# Replacements in a nanobody against the KH domain of Era

The target is the KH type-2 domain of the GTPase Era from Coxiella burnetii.

Target sequence: LGQEIPYSLAVTLIEFRKEEKIIRISAVIWVEKKSQKGIVIGKGGERLKRVGTNARLDMEKWFGKRVFLQLWVKVKS

Starting nanobody, numbered sequentially along the chain: EVQLVESGGGLVQPGGSLRLSCAASDYARRALLMGWYRQAPGKGREFVAAISKSGSTVYADSVKGRFTISRDNSKNTVYLQMNSLRAEDTAVYYCAALFLGLVLRVYWGQGTQVTVSS

In silico complex, binder last:
Amino acid sequence: LGQEIPYSLAVTLIEFRKEEKIIRISAVIWVEKKSQKGIVIGKGGERLKRVGTNARLDMEKWFGKRVFLQLWVKVKS
Amino acid sequence: EVQLVESGGGLVQPGGSLRLSCAASDYARRALLMGWYRQAPGKGREFVAAISKSGSTVYADSVKGRFTISRDNSKNTVYLQMNSLRAEDTAVYYCAALFLGLVLRVYWGQGTQVTVSS
């Protein structure tokens, strides 16, 4: 099996820095339309919360350190 | 297709320097982060350094001050300058590309051997 490229969302990193005991990461997930923003966020924000939690846990494994992860969803102008 | 090809490994004496390169395919430009990991014999893969597209960096404590990660966006290439090398730096060094979508994905290169020995 070959490696598969993610096709869907443009993601921009806003913050990436190491604090004393934690790595801070902030990123924006860009969508084309406001309707897509609602889909990514999900009812009550549940989908975005799950995506963020899973990504944070995976990042903690990859960095070997605690991670603070903040995700935003914005519509492209 | 994400493709990552490392080069620049070799044998060097303690205190010496090496510069690793990671040539990345055009698709790797979408990565949230690019970075270097290393794996010594019989050990797990350990984080070394990461860099964002804008040039922000994070280093493992064990290499801070000795290693410098950098990138040349025009060549789609990430570098690891390794100075003041020690025997414990001996490992296979892997380039990695971290993508965020609905799930986090990490893609790996094939690795390049660095050996620090008297």

All structures and effects described here come from computation, not from experiment.

## 1. T57V/V106I

T57V/V106I ranks better than the starting nanobody and becomes the running best. In CDR3, isoleucine rests against target W62 as valine did, perhaps covering more of the ring. CDR2 position 57 still only grazes target F16, while nearby binder Y59 gains a backbone hydrogen bond to target K18. Either replacement could be responsible.

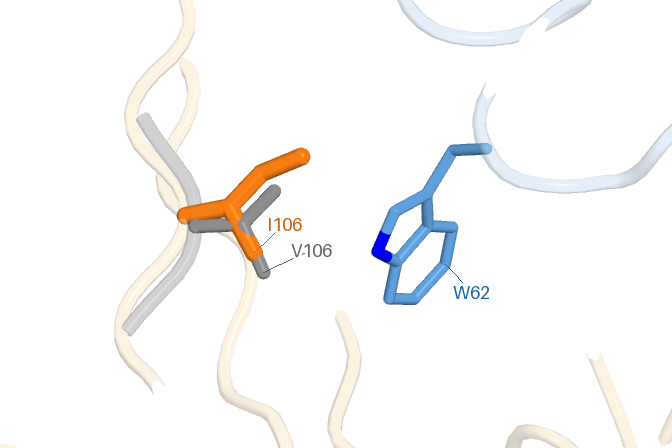
V106I beside target W62, with the old side chain gray, the new one orange and the target blue. Each close-up shows one of several predicted models, with close polar atoms joined by dashes; the description keeps to bonds found in a majority of the models.

## 2. Y27I/L98N

With Y27I/L98N, computed binding goes down, so neither is kept. CDR1 position 27 has no lasting target contact before or after. In CDR3, polar asparagine gives up leucine's contact with target W62, a plausible cost even though binder L33 now reaches target L13.

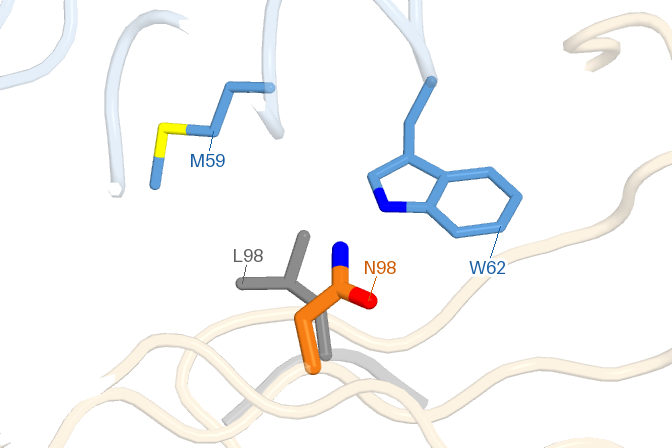
L98N with target M59 and W62.

## 3. S56Y/V58F/L102D

S56Y/V58F/L102D ranks far worse than the running best and is discarded. No reliable binding arrangement emerges. Previously, CDR2 residues S56 and V58 lay against target F16, and CDR3 residue L102 against target L9 and V40. Two new rings may crowd CDR2, or aspartate may be poorly tolerated beside nonpolar side chains.

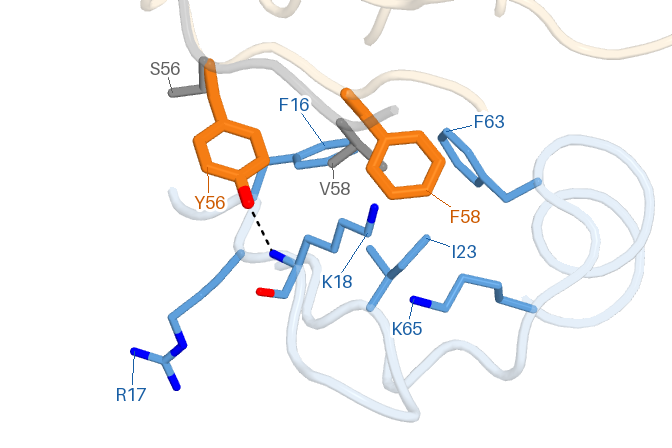
V58F and S56Y with target F16, R17, K18 and I23.

## 4. L98Y/L100A

The predicted effect of L98Y/L100A is strongly negative, and the pair is dropped. In CDR3, tyrosine keeps target W62 and adds F63, while alanine still touches target V11. However, binder L33, Y37 and A50 all lose interactions with target W62, suggesting that the neighboring packing is disturbed.

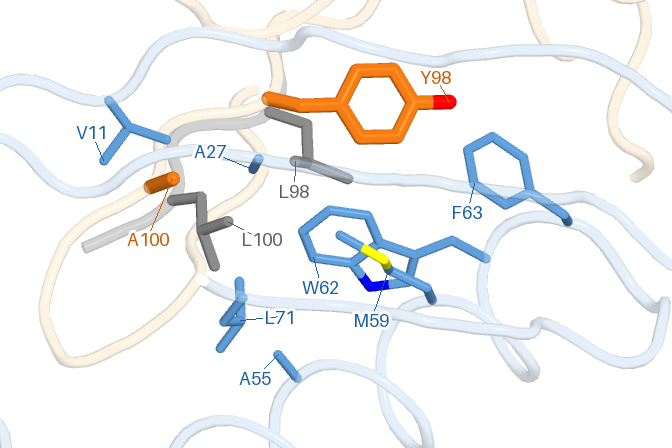
L100A and L98Y with target V11, M59, W62, F63 and L71.

## 5. Y59W/L104H

Y59W/L104H ranks worse, leaving the running best in place. Position 59 keeps its bond to target K18, which runs through the backbone. In CDR3, H104 forms a hydrogen bond to target D58 and touches N54, but loses leucine's contact with M59. An exposed hydrogen bond competes with water and may not repay lost nonpolar packing.

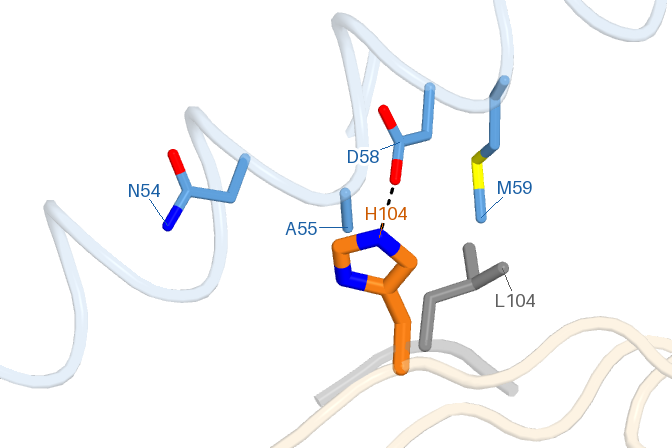
L104H with target N54, A55, D58 and M59.

## 6. S56M/L98M/G101D

Computed binding goes up with S56M/L98M/G101D, and all three join the running best. Where serine met only target F16, M56 lies along the strand from L13 to F16. M98 extends leucine's contact with target W62 to M59 and F63 on the same helix. D101 meets target Y7, where glycine only brushed L9, I29 and V51.

Binder R30 also gains a hydrogen bond to the target S8 backbone, while binder Y37 loses its bond to target W62. Flexible methionines plausibly mold to these surfaces, but no replacement is tested alone.

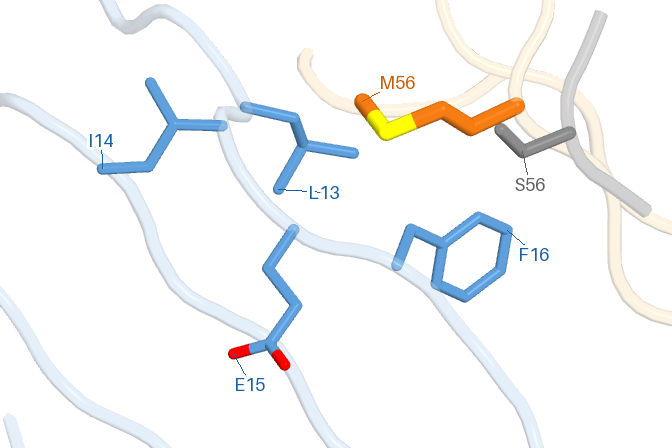
S56M with target L13, I14, E15 and F16.

## 7. Y27Q/L104Y

Y27Q/L104Y has a negative predicted effect and is set aside. Position 27 still lacks a stable contact, while Y104 keeps target D58 and M59 and adds A55. Elsewhere, binder Y37 regains its hydrogen bond, R30 loses its own, and L102 leaves target V51. These mixed changes offer no clear explanation.

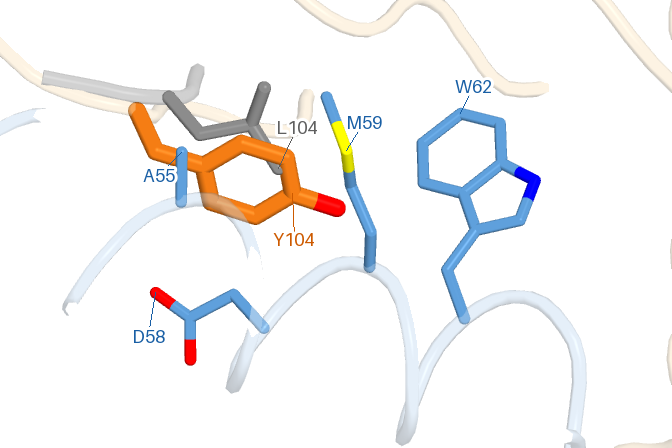
L104Y with target A55, D58, M59 and W62.

## 8. L33E/D101S

L33E/D101S sends computed binding sharply down and is not retained. The nanobody can no longer be placed with confidence. CDR1 residue L33 had rested on target L13 and F16, where burying a charged glutamate would probably be costly. Replacing D101, which touched target Y7, may also contribute.

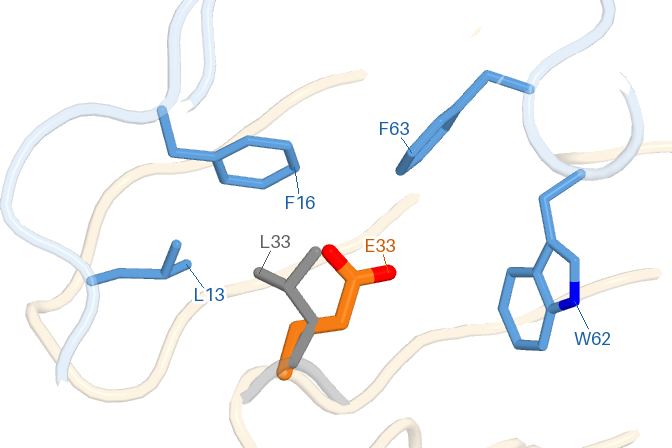
L33E laid onto the earlier design's pose, with target L13, F16, W62 and F63.

## 9. V58K/L100E/L104G

The design with V58K/L100E/L104G ranks far worse and goes no further. Its position on the target is uncertain. Before, V58 met target F16, R17 and K18, L100 met target L71, and L104 met target D58 and M59. Two charges and a glycine likely remove nonpolar support at all three sites.

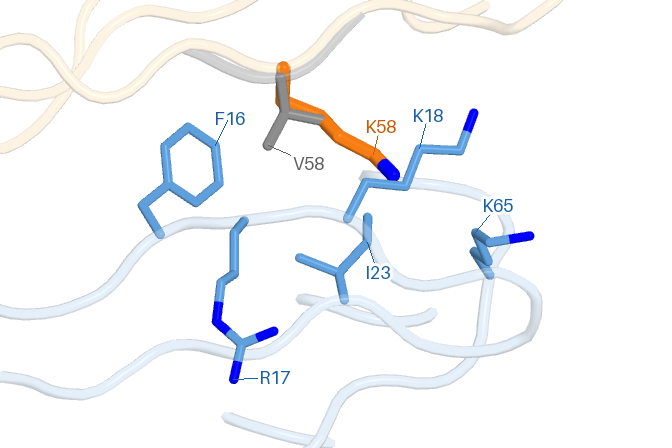
V58K laid onto the earlier design's pose, with target F16, R17, K18, I23 and K65.

## 10. L32Y/I106Y

For L32Y/I106Y, the predicted effect is strongly negative, and the running best stands. In CDR1, Y32 keeps target V11 and L13 and adds M59. Y106 stays on target W62 and adds a hydrogen bond to the D58 backbone. The contacts do not explain the decline, though the bulky rings might strain the fit.

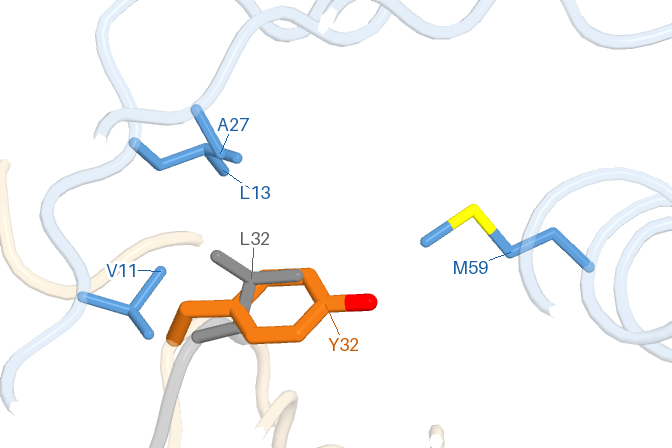
L32Y with target V11, L13, A27 and M59.

## 11. S52A/I106P

S52A/I106P ranks worse and is dropped. In CDR2, alanine skims target L13, as serine did, and also F16. Proline preserves the contact with target W62, but it restricts the backbone and lacks an amide hydrogen, so it may distort CDR3.

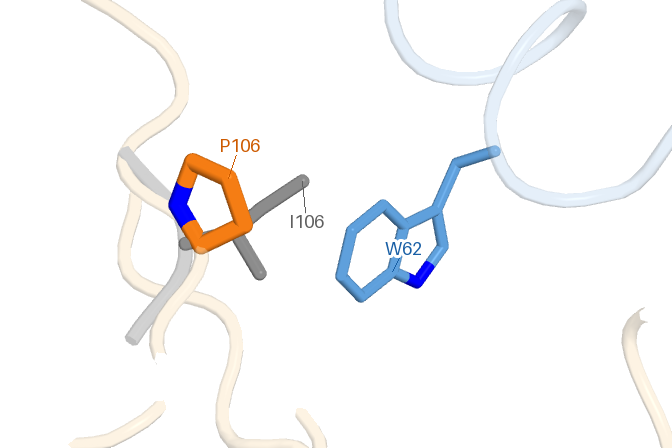
I106P with target W62.

## 12. Y59M/A96S

The predicted effect of Y59M/A96S is roughly neutral, so the running best is unchanged. The backbone bond from position 59 to target K18 again survives. At the base of CDR3, serine keeps alanine's contact with target W62 and adds a hydrogen bond. Other binder contacts with that tryptophan return, but binder R30 loses its bond to target S8, possibly offsetting them.

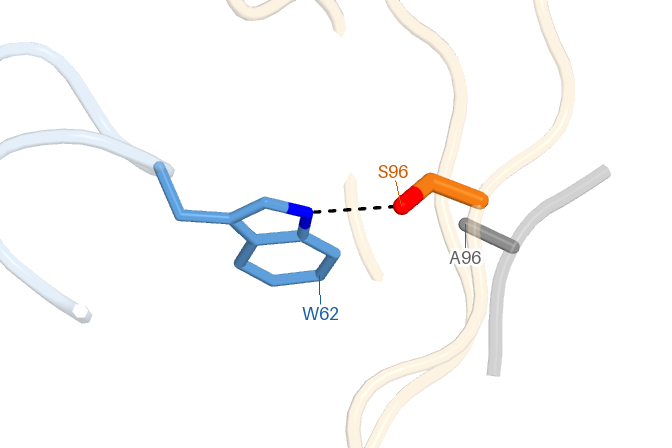
A96S with target W62.

## 13. R30T/L32I/L33H

Computed binding goes far down with R30T/L32I/L33H, and none is kept. No dependable complex is predicted. In the running best, these CDR1 positions engage target S8, V11, L13 and F16. As in design 8, a more polar residue replaces L33, hinting at a need for nonpolar character there, although neither design isolates it.

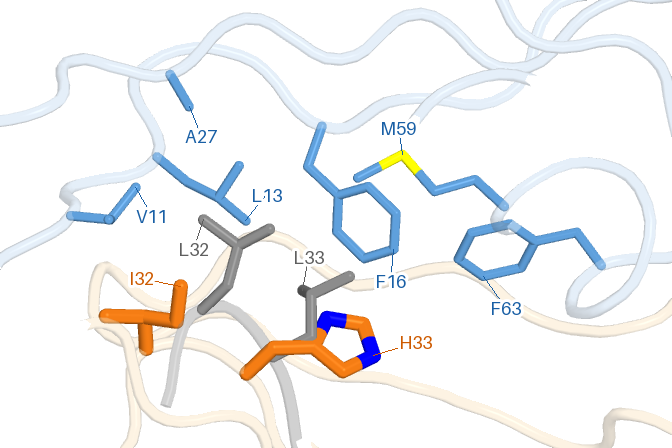
L33H and L32I laid onto the earlier design's pose, with target V11, L13, F16 and F63.

## 14. V58F/A96M

V58F/A96M ranks far worse and is discarded. Phenylalanine trades target R17 for I23, F63 and K65, while neighboring binder Y59 loses its backbone bond to target K18. M96 loses alanine's contact with target W62. Both may be too large, and design 3, which also contains V58F, fits that reading for position 58.

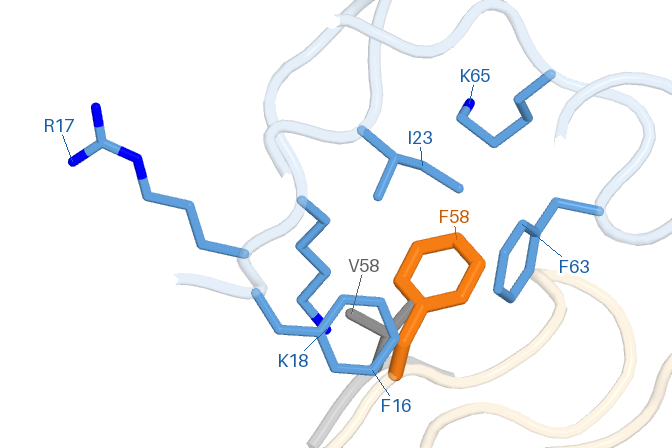
V58F with target F16, R17, K18, I23, F63 and K65.

## 15. Y27F/V58I

Y27F/V58I ranks about level with the running best and is not carried forward. F27 finds a contact with target P6, and I58 adds target I23 to valine's partners. Binder Y37 regains its hydrogen bond as R30 loses its own. A modest aliphatic enlargement at position 58 appears tolerable.

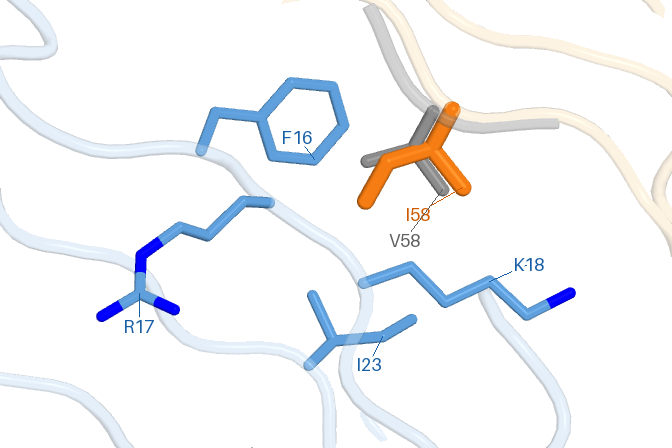
V58I with target F16, R17, K18 and I23.

## 16. L32M/L102Y

L32M/L102Y has a positive predicted effect and becomes the running best. M32 retains target V11 and L13. Y102 keeps target L9 and V51 but exchanges I5 and V40 for R47, and binder M98 loses target M59. An aromatic ring can pack favorably against arginine, which may help here, but the two replacements cannot be separated.

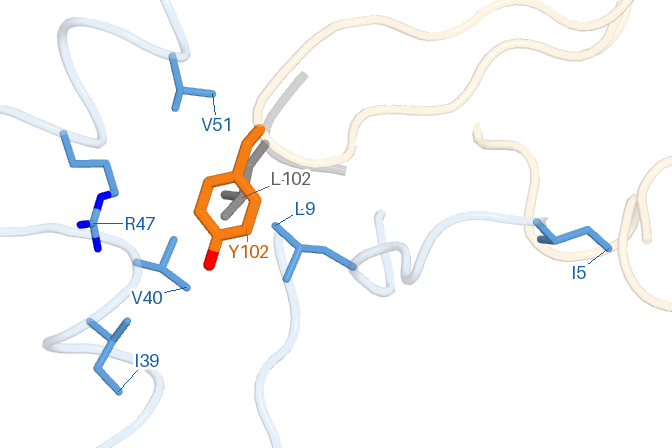
L102Y with target I5, L9, V40, R47 and V51.

## What this target wants

Design 16 is the best overall and ranks far better than the start. It carries L32M/S56M/T57V/L98M/G101D/L102Y/V106I, and its interface is predicted with confidence.

Final sequence: EVQLVESGGGLVQPGGSLRLSCAASDYARRAMLMGWYRQAPGKGREFVAAISKSGMVVYADSVKGRFTISRDNSKNTVYLQMNSLRAEDTAVYYCAAMFLDYVLRIYWGQGTQVTVSS

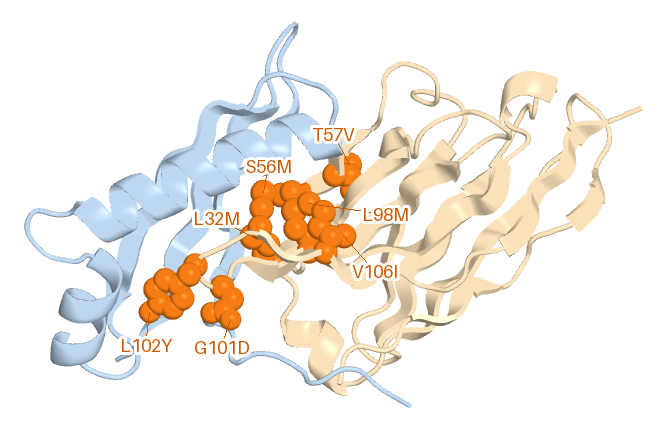
The final complex, with the target pale blue, the binder pale orange and side chains that differ from the start as orange spheres.

On the target's strands, the predictions favor nonpolar, nonaromatic side chains over V11, L13 and F16: leucine or methionine at binder position 32, leucine at 33, methionine at 56, and valine or isoleucine at 58. Target K18 is held by the backbone of binder Y59 and a salt bridge from framework D61.

On the helices, target W62 and F63 are covered by binder framework residues Y37, F47 and W108, together with M98 and I106. The predictions also favor binder L100 against target V51 and L71, binder Y102 beside target R47, binder L104 against target D58 and M59, and a small residue at binder position 96.

They disfavor designs with polar or charged residues at these nonpolar contacts, aromatic rings at binder positions 32, 58, 98, 104 or 106, or proline at 106. Since every design combines replacements, these preferences remain inferences. Extra contacts or hydrogen bonds alone do not reliably raise predicted binding.